Interviewer: The site on this target, a putative cell wall binding repeat 2 from Asaccharospora irregularis, combines an exposed strand edge with greasy helical surfaces bordered by charges. How does a small protein satisfy both backbone hydrogen bonds and side-chain packing there?

The target reads: MTNAYFIGGQNAISDKVISDIDKITTEDVTKNRVAGKDRADTNAKVIARFYPDANLNSVLVAKSDVLVDALTAGPLASKLQSPVVLMGSNGLSQEQSASLSGKKSPKVYQIGGGINFKSVDKLVDTLK

The starting 64-residue minibinder reads: DEILEIMNETVKILKEDKKSKGEGVVTLIEISPDGYIHRFTYDIYLDDDDDVVVKLYSSTYKLN

Co-folded model of the target and the binder:
């Protein structure tokens, strides 16, 4: 095991777990936690950390408060090497919008229904 | 190809969710350089033989 990243705060993944995994990795992973103040902020930090390029192949969108849709989007994002945007009921947070600022994508995959169409349209307009 | 991969993975994950029964919806939004937007909404489910079925439900497009 060469390297690892940990998504979420101390309550989700303890520092002890990270330390134990560091014992079996070749790289130092003790600084590889990505967590924000809430789910939207963590999503923004994941996008900023792992998708720094301005030109994306695609973007996936899933409703933030529907667990099955968010869980479905993760494996798909891995196969597409593309970020997941977790869309809240009030649209994107300022932090999420900043993480996507200046990025372009020719495709958006909306996973599941019930996502606010105005918020998706706004995201699409940003990615033009 | 890419769409079929997404649909297969979607069904596999949704099949494990007790509420979904292996059914889902995916919308592909294509964004041309000229701002042309084309939306394809697909219903995805498993038939009686556990084969993945993909059915185009609607397509719409918008000019800037």
């Amino acid at each position: 095991m060469t390297n690892a990243y940990f998504i979420g705060g101390q309550n989700a993944i303890s520092d002890k777990v990270i330390s134990d995994i560091d014992k079996i990795t070749t790289e130092d992973v003790t600084k590889n936690r990505v967590a924000g103040k809430d789910r939207a902020d963590t999503n923004a930090k994941v996008i900023a950390r792992f998708y720094p390029d301005a030109n994306l192949n695609s973007v996936l969108v899933a409703k933030s408060d529907v667990l099955v849709d968010a869980l479905t989007a993760g494996p798909l994002a891995s196969k597409l090497q593309s970020p997941v945007v977790l869309m809240g009921s009030n649209g994107l947070s300022q932090e999420q919008s900043a993480s996507l600022s200046g990025k372009k994508s020719p495709k958006v995959y909306q996973i599941g229904g019930g996502i606010n169409f105005k918020s998706v349209d706004k995201l699409v307009d940003t990615l033009k | 190809d890419e769409i079929l991969e997404i649909m297969n993975e979607t069904v596999k994950i949704l099949k494990e969710d007790k509420k979904s029964k292996g059914e889902g919806v995916v919308t592909l939004i294509e964004i041309s350089p000229d701002g042309y937007i084309h939306r394809f909404t697909y219903d995805i489910y498993l038939d009686d033989d556990d084969d993945v079925v993909v059915k185009l439900y609607s397509s719409t497009y918008k000019l800037n």

Designer: The binder's first strand pairs with the target's backbone from P106 to G112, while its helix lies against the target's T72, L76 and L80. The structures are computed, as is every verdict on whether binding rises, falls or holds.

Interviewer: Each round modifies the best binder so far, the parent. What comes of T10N/G35N/N64D?

Designer: A predicted loss, with no reliable placement on the target. In the parent, helix residue T10 touches the target's T72, G35 grazes its K128, and terminal N64 hydrogen-bonds to that lysine. No single replacement can be blamed.

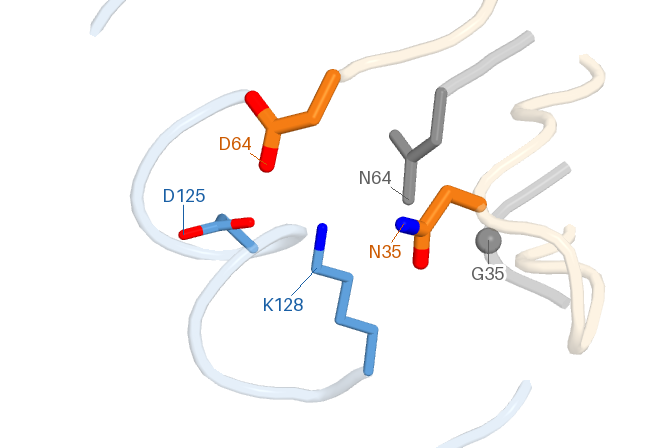
N64D and G35N near the target's D125 and K128, with old side chains gray, new ones orange and target residues blue. Dashes in these pictures mark polar contacts in a single prediction; some don't hold up in repeat predictions, and the text doesn't count them.

Interviewer: And I6M/V26D/I31Y?

Designer: Computed binding goes down sharply, and the pose is uncertain. All were hydrophobic contacts: I6 with the target's L76, L80 and Y109, V26 with its I111, and I31 with its P106, V124 and K128. Burying aspartate or fitting a bulky tyrosine could each be costly.

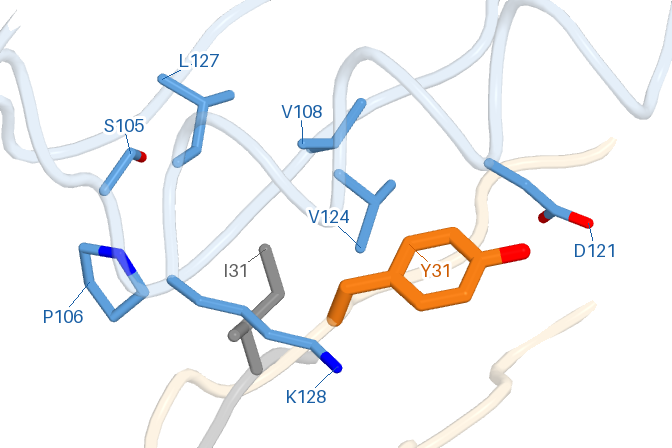
I31Y overlaid on the parent's pose, near the target's P106, V124 and K128.

Interviewer: What about I13A/V25Q/I37W?

Designer: It is predicted to bind more weakly, again without a dependable pose. Alanine shortens a helix contact with the target's T72 and P75, glutamine alters the residue paired with its G112, and tryptophan adds bulk beside its V124. Their effects can't be separated.

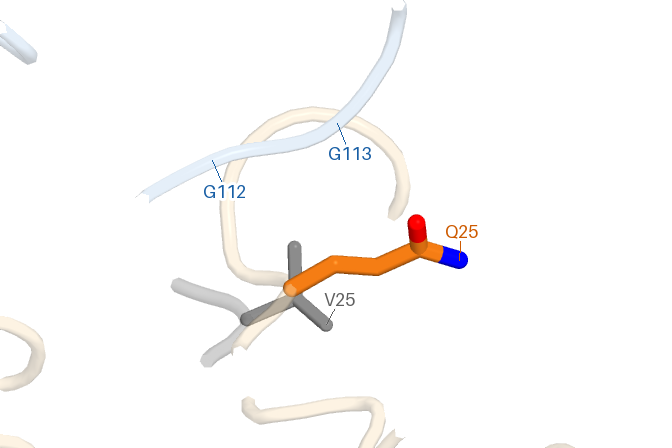
V25Q beside the target's G112 and G113.

Interviewer: What does D17P do in the loop after the helix?

Designer: Predicted binding holds level, so the parent stays. Contact with the target's V68 disappears, as does the salt bridge from binder E2 to target K107, suggesting neither is essential.

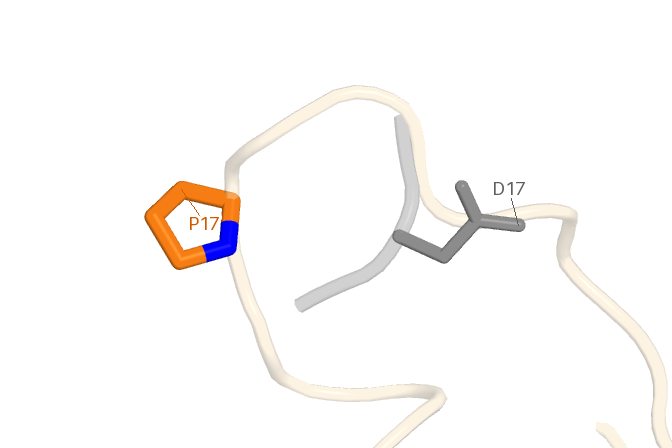
D17P with the parent overlaid on the new pose and no target residue close enough to draw.

Interviewer: And L14D, in the helix?

Designer: No real change is predicted. Leucine only brushes the target's V68 and T72, and aspartate makes no lasting contact. Elsewhere E2's salt bridge goes, while binder E5 pairs with target K79 and binder Y61 meets target D121.

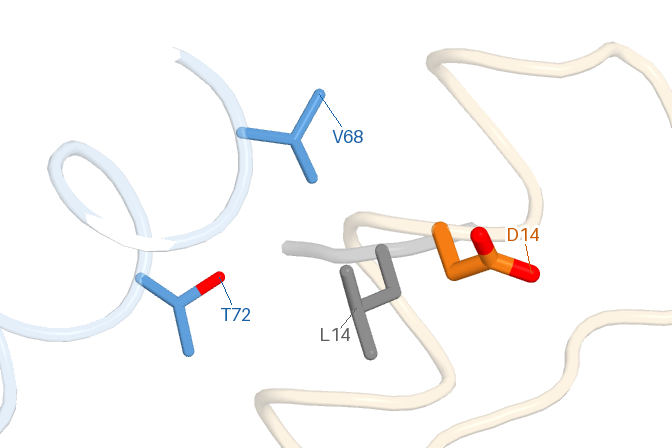
L14D near the target's V68 and T72.

Interviewer: V25G removes a side chain from the first strand.

Designer: Computed binding is about the same. Packing against the target's G112 goes, along with E2's salt bridge, but the hydrogen bond to G112 survives because it uses only backbone atoms.

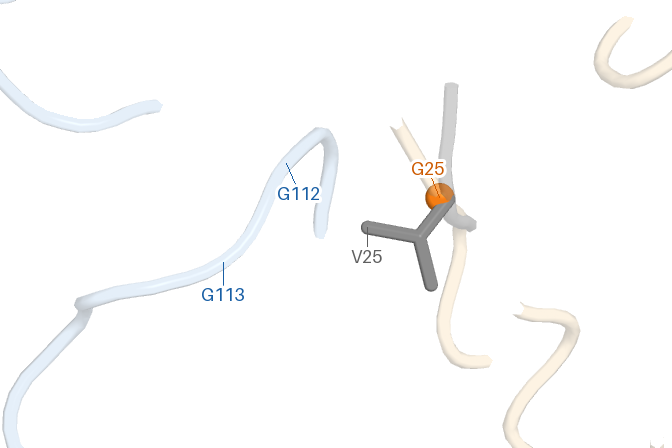
V25G beside the target's G112 and G113.

Interviewer: How does I3V fare?

Designer: It is a predicted draw, and isn't kept. Either side chain, at the start of the helix, just skims the target's Y109.

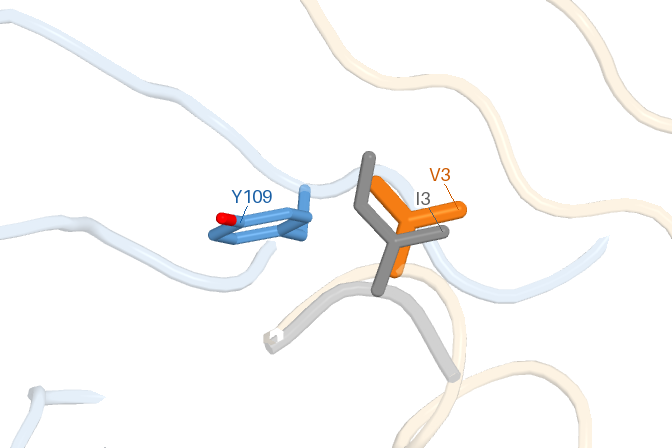
I3V near the target's Y109.

Interviewer: And the same replacement one turn along, I6V?

Designer: A predicted gain, making this the new parent. Valine keeps the target's L76 and Y109 but no longer reaches L80. Perhaps the shorter branch lets the helix settle more comfortably, though the contacts don't establish that.

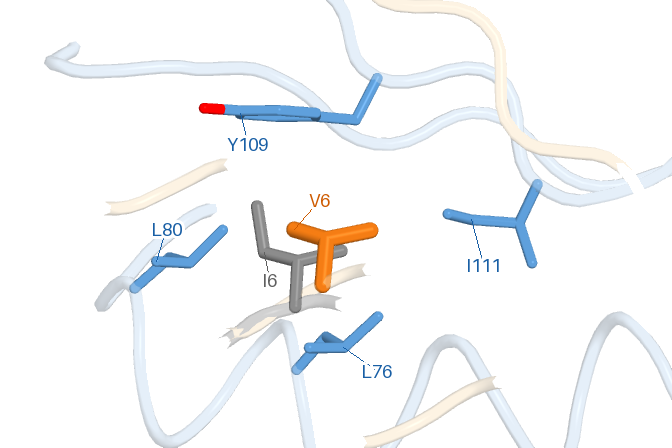
I6V among the target's L76, L80, Y109 and I111.

Interviewer: Next comes V6F/T27I/L28G.

Designer: A large predicted loss, leaving no trustworthy pose. Phenylalanine may crowd valine's place, and isoleucine changes the neighbor of the target's Q110. Glycine strips away the leucine lying against its K107 and Y109, and may loosen the strand. Any of these could contribute.

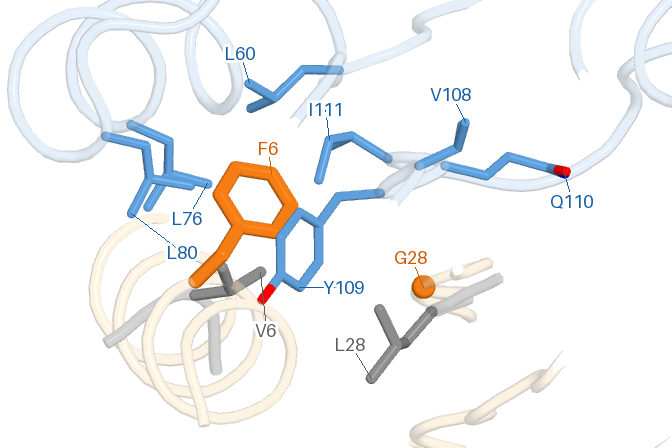
V6F and L28G overlaid on the parent's pose, near the target's L76, L80 and Y109.

Interviewer: What happens with E2Q, near the amino terminus?

Designer: Computed binding hardly moves. Glutamine keeps contact with the target's L80 but gives up the K107 salt bridge and the Y109 hydrogen bond. Binder D1 takes over pairing with K107, which may compensate.

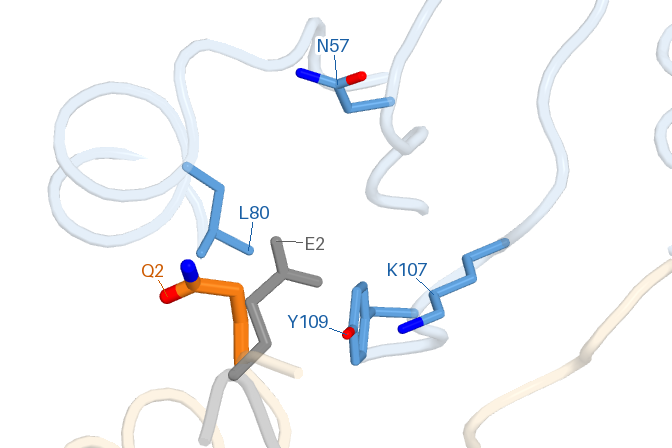
E2Q with the target's N57, L80, K107 and Y109.

Interviewer: And T10V?

Designer: It is predicted to bind more tightly and becomes the parent. Both residues touch the target's T72 only lightly, so contacts don't explain it. Swapping a hydroxyl for a methyl may suit a partly buried helix position.

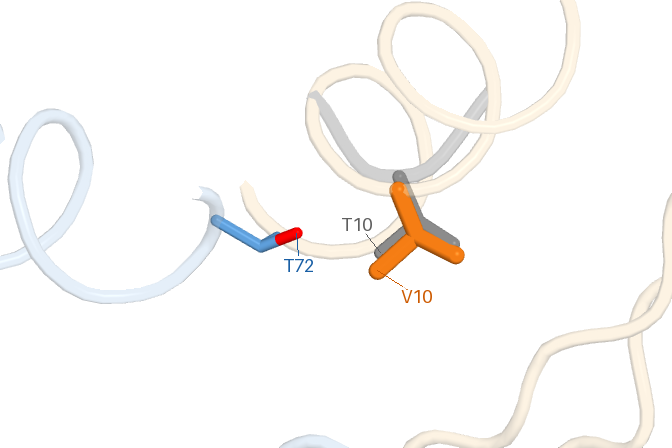
T10V beside the target's T72.

Interviewer: What about R39L, on the second strand?

Designer: Computed binding drops steeply. In this parent arginine merely grazes the target's Q110, and leucine has no consistent partner. Binder Y61 also leaves target D121, while E2 gains a hydrogen bond to target N57. That hardly accounts for such a fall. Arginine does pair with D121 in the starting design, so its charge may matter.

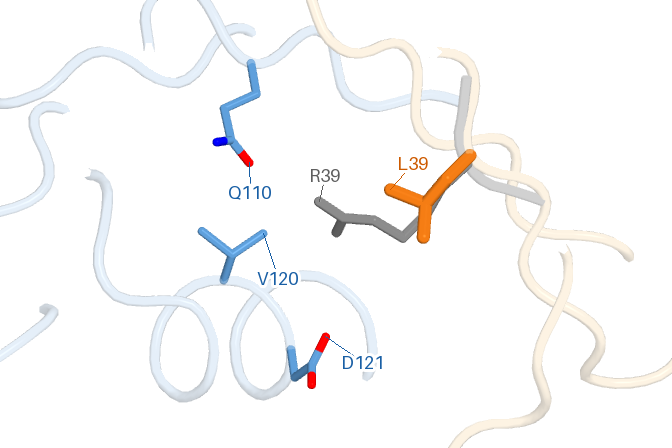
R39L near the target's Q110, V120 and D121.

Interviewer: Back on the helix, E5L?

Designer: Predicted binding is essentially unchanged, so it isn't adopted. Leucine rests against the target's K79, whereas glutamate skimmed its L76 and L80. Y61 leaves D121 here too, so that alone is unlikely to explain the previous round.

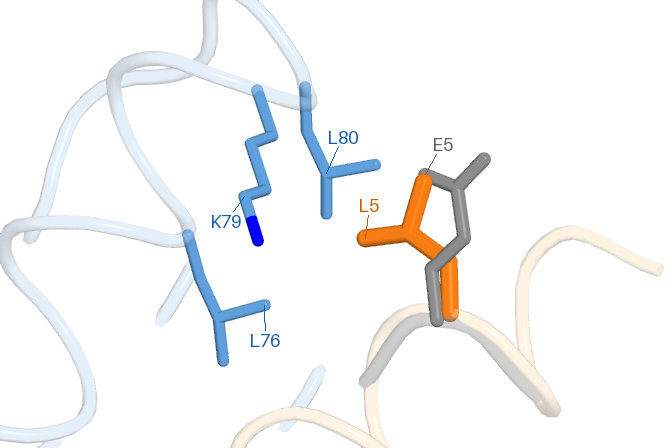
E5L near the target's L76, K79 and L80.

Interviewer: And T60I, on the third strand?

Designer: No predicted difference to speak of. Neither residue engages the target steadily.

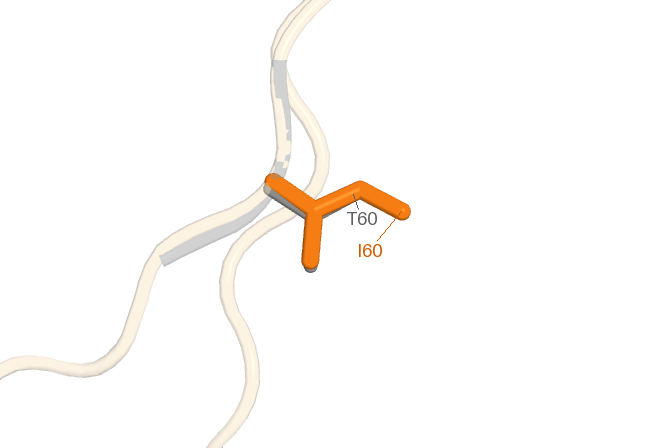
T60I, with no target residue close enough to draw.

Interviewer: How about K18P/K19E/V25T?

Designer: Computed binding stays level. The loop positions make no sustained target contact before or after, and threonine, shaped much like valine, preserves the packing and backbone bond with the target's G112.

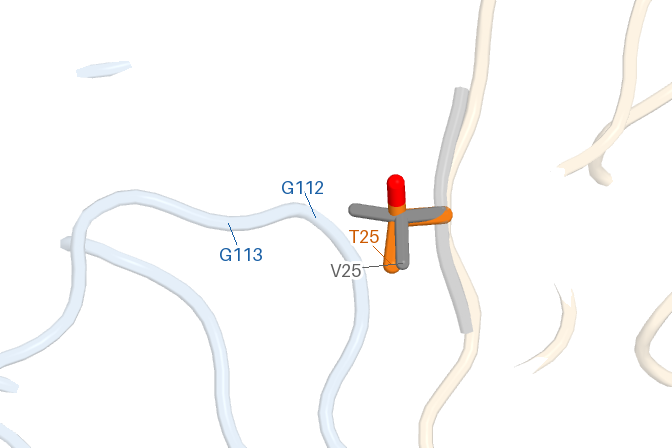
V25T beside the target's G112 and G113.

Interviewer: What does L28F bring to the first strand?

Designer: A predicted loss, although phenylalanine still meets the target's K107 and Y109, and binder R39 regains its salt bridge to D121. The rigid ring may fit less well than leucine, but the contacts leave that open.

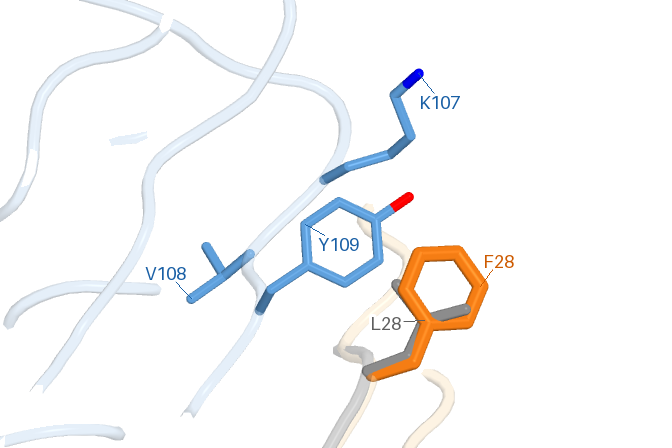
L28F against the target's K107, V108 and Y109.

Interviewer: And E2Y/I13T/D49N?

Designer: Computed binding goes up, and the whole set carries forward. Tyrosine keeps the target's L80 and has a backbone hydrogen bond to its Y109, while binder E30 replaces E2 as K107's partner. Threonine turns a greasy contact with the target's T72 into a hydrogen bond. Loop position 49 stays out of contact. The credit belongs to the combination.

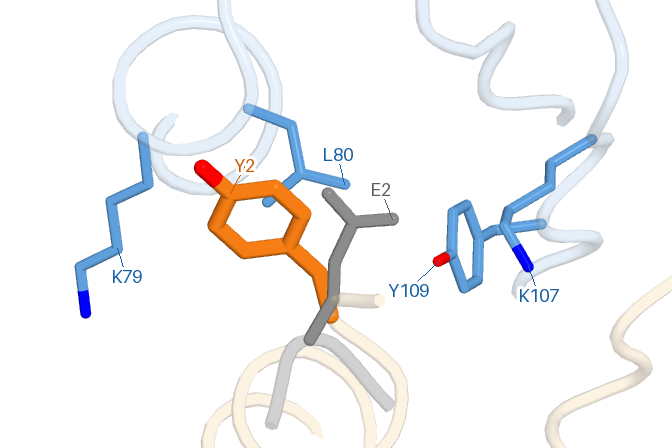
E2Y among the target's K79, L80, K107 and Y109.

Interviewer: What about V25T alone, on this parent?

Designer: It is neutral for predicted binding, and valine stays. The backbone bond and packing with the target's G112 both persist.

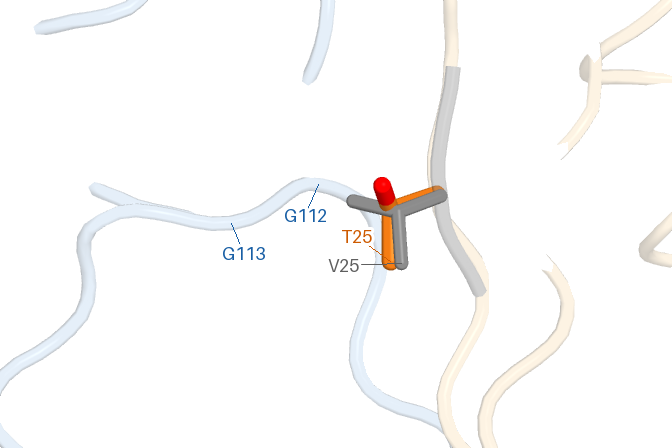
V25T next to the target's G112 and G113.

Interviewer: Which design comes out best overall?

Designer: The one carrying E2Y/I6V/T10V/I13T/D49N. It is predicted to bind far more tightly than the start, with a confidently modelled interface.

Its sequence is: DYILEVMNEVVKTLKEDKKSKGEGVVTLIEISPDGYIHRFTYDIYLDDNDDVVVKLYSSTYKLN

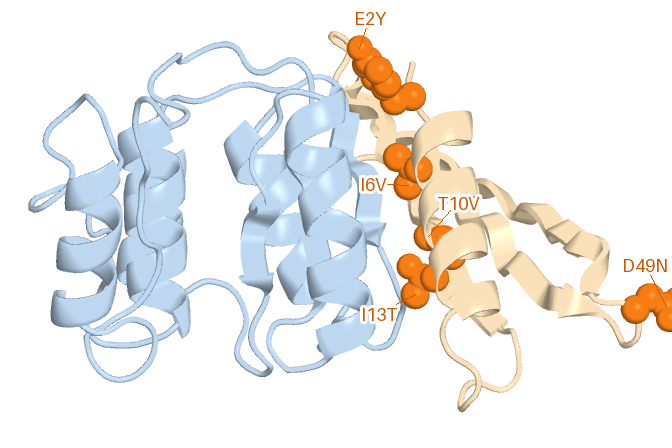
The final complex, with the target pale blue, the binder pale orange and side chains that differ from the start as orange spheres.

Interviewer: So what does this target want from a binder?

Designer: The predictions favor a strand whose positions 25, 27, 29 and 31 pair with the backbone of the target's G112, Q110, V108 and P106. The side chain at 25 can vary, but leucine beats phenylalanine at 28. Hydrophobic I29, I31, I37 and L63 cover the target's V124, and Y61 hydrogen-bonds to its D121.

On the helix, they favor compact valines at 6 and 10, facing the target's L76 and Y109, and its T72, respectively. Y2 against the target's L80 and T13 bonded to its T72 are supported only within a combination. Acidic E9 and E30 meet the target's K79 and K107, though K107 accepts different partners.

They argue for keeping arginine at 39 rather than leucine. Bulky residues at 6, 31 or 37, aspartate at 26 and glycine at 28 also look risky, though each appears only alongside other replacements.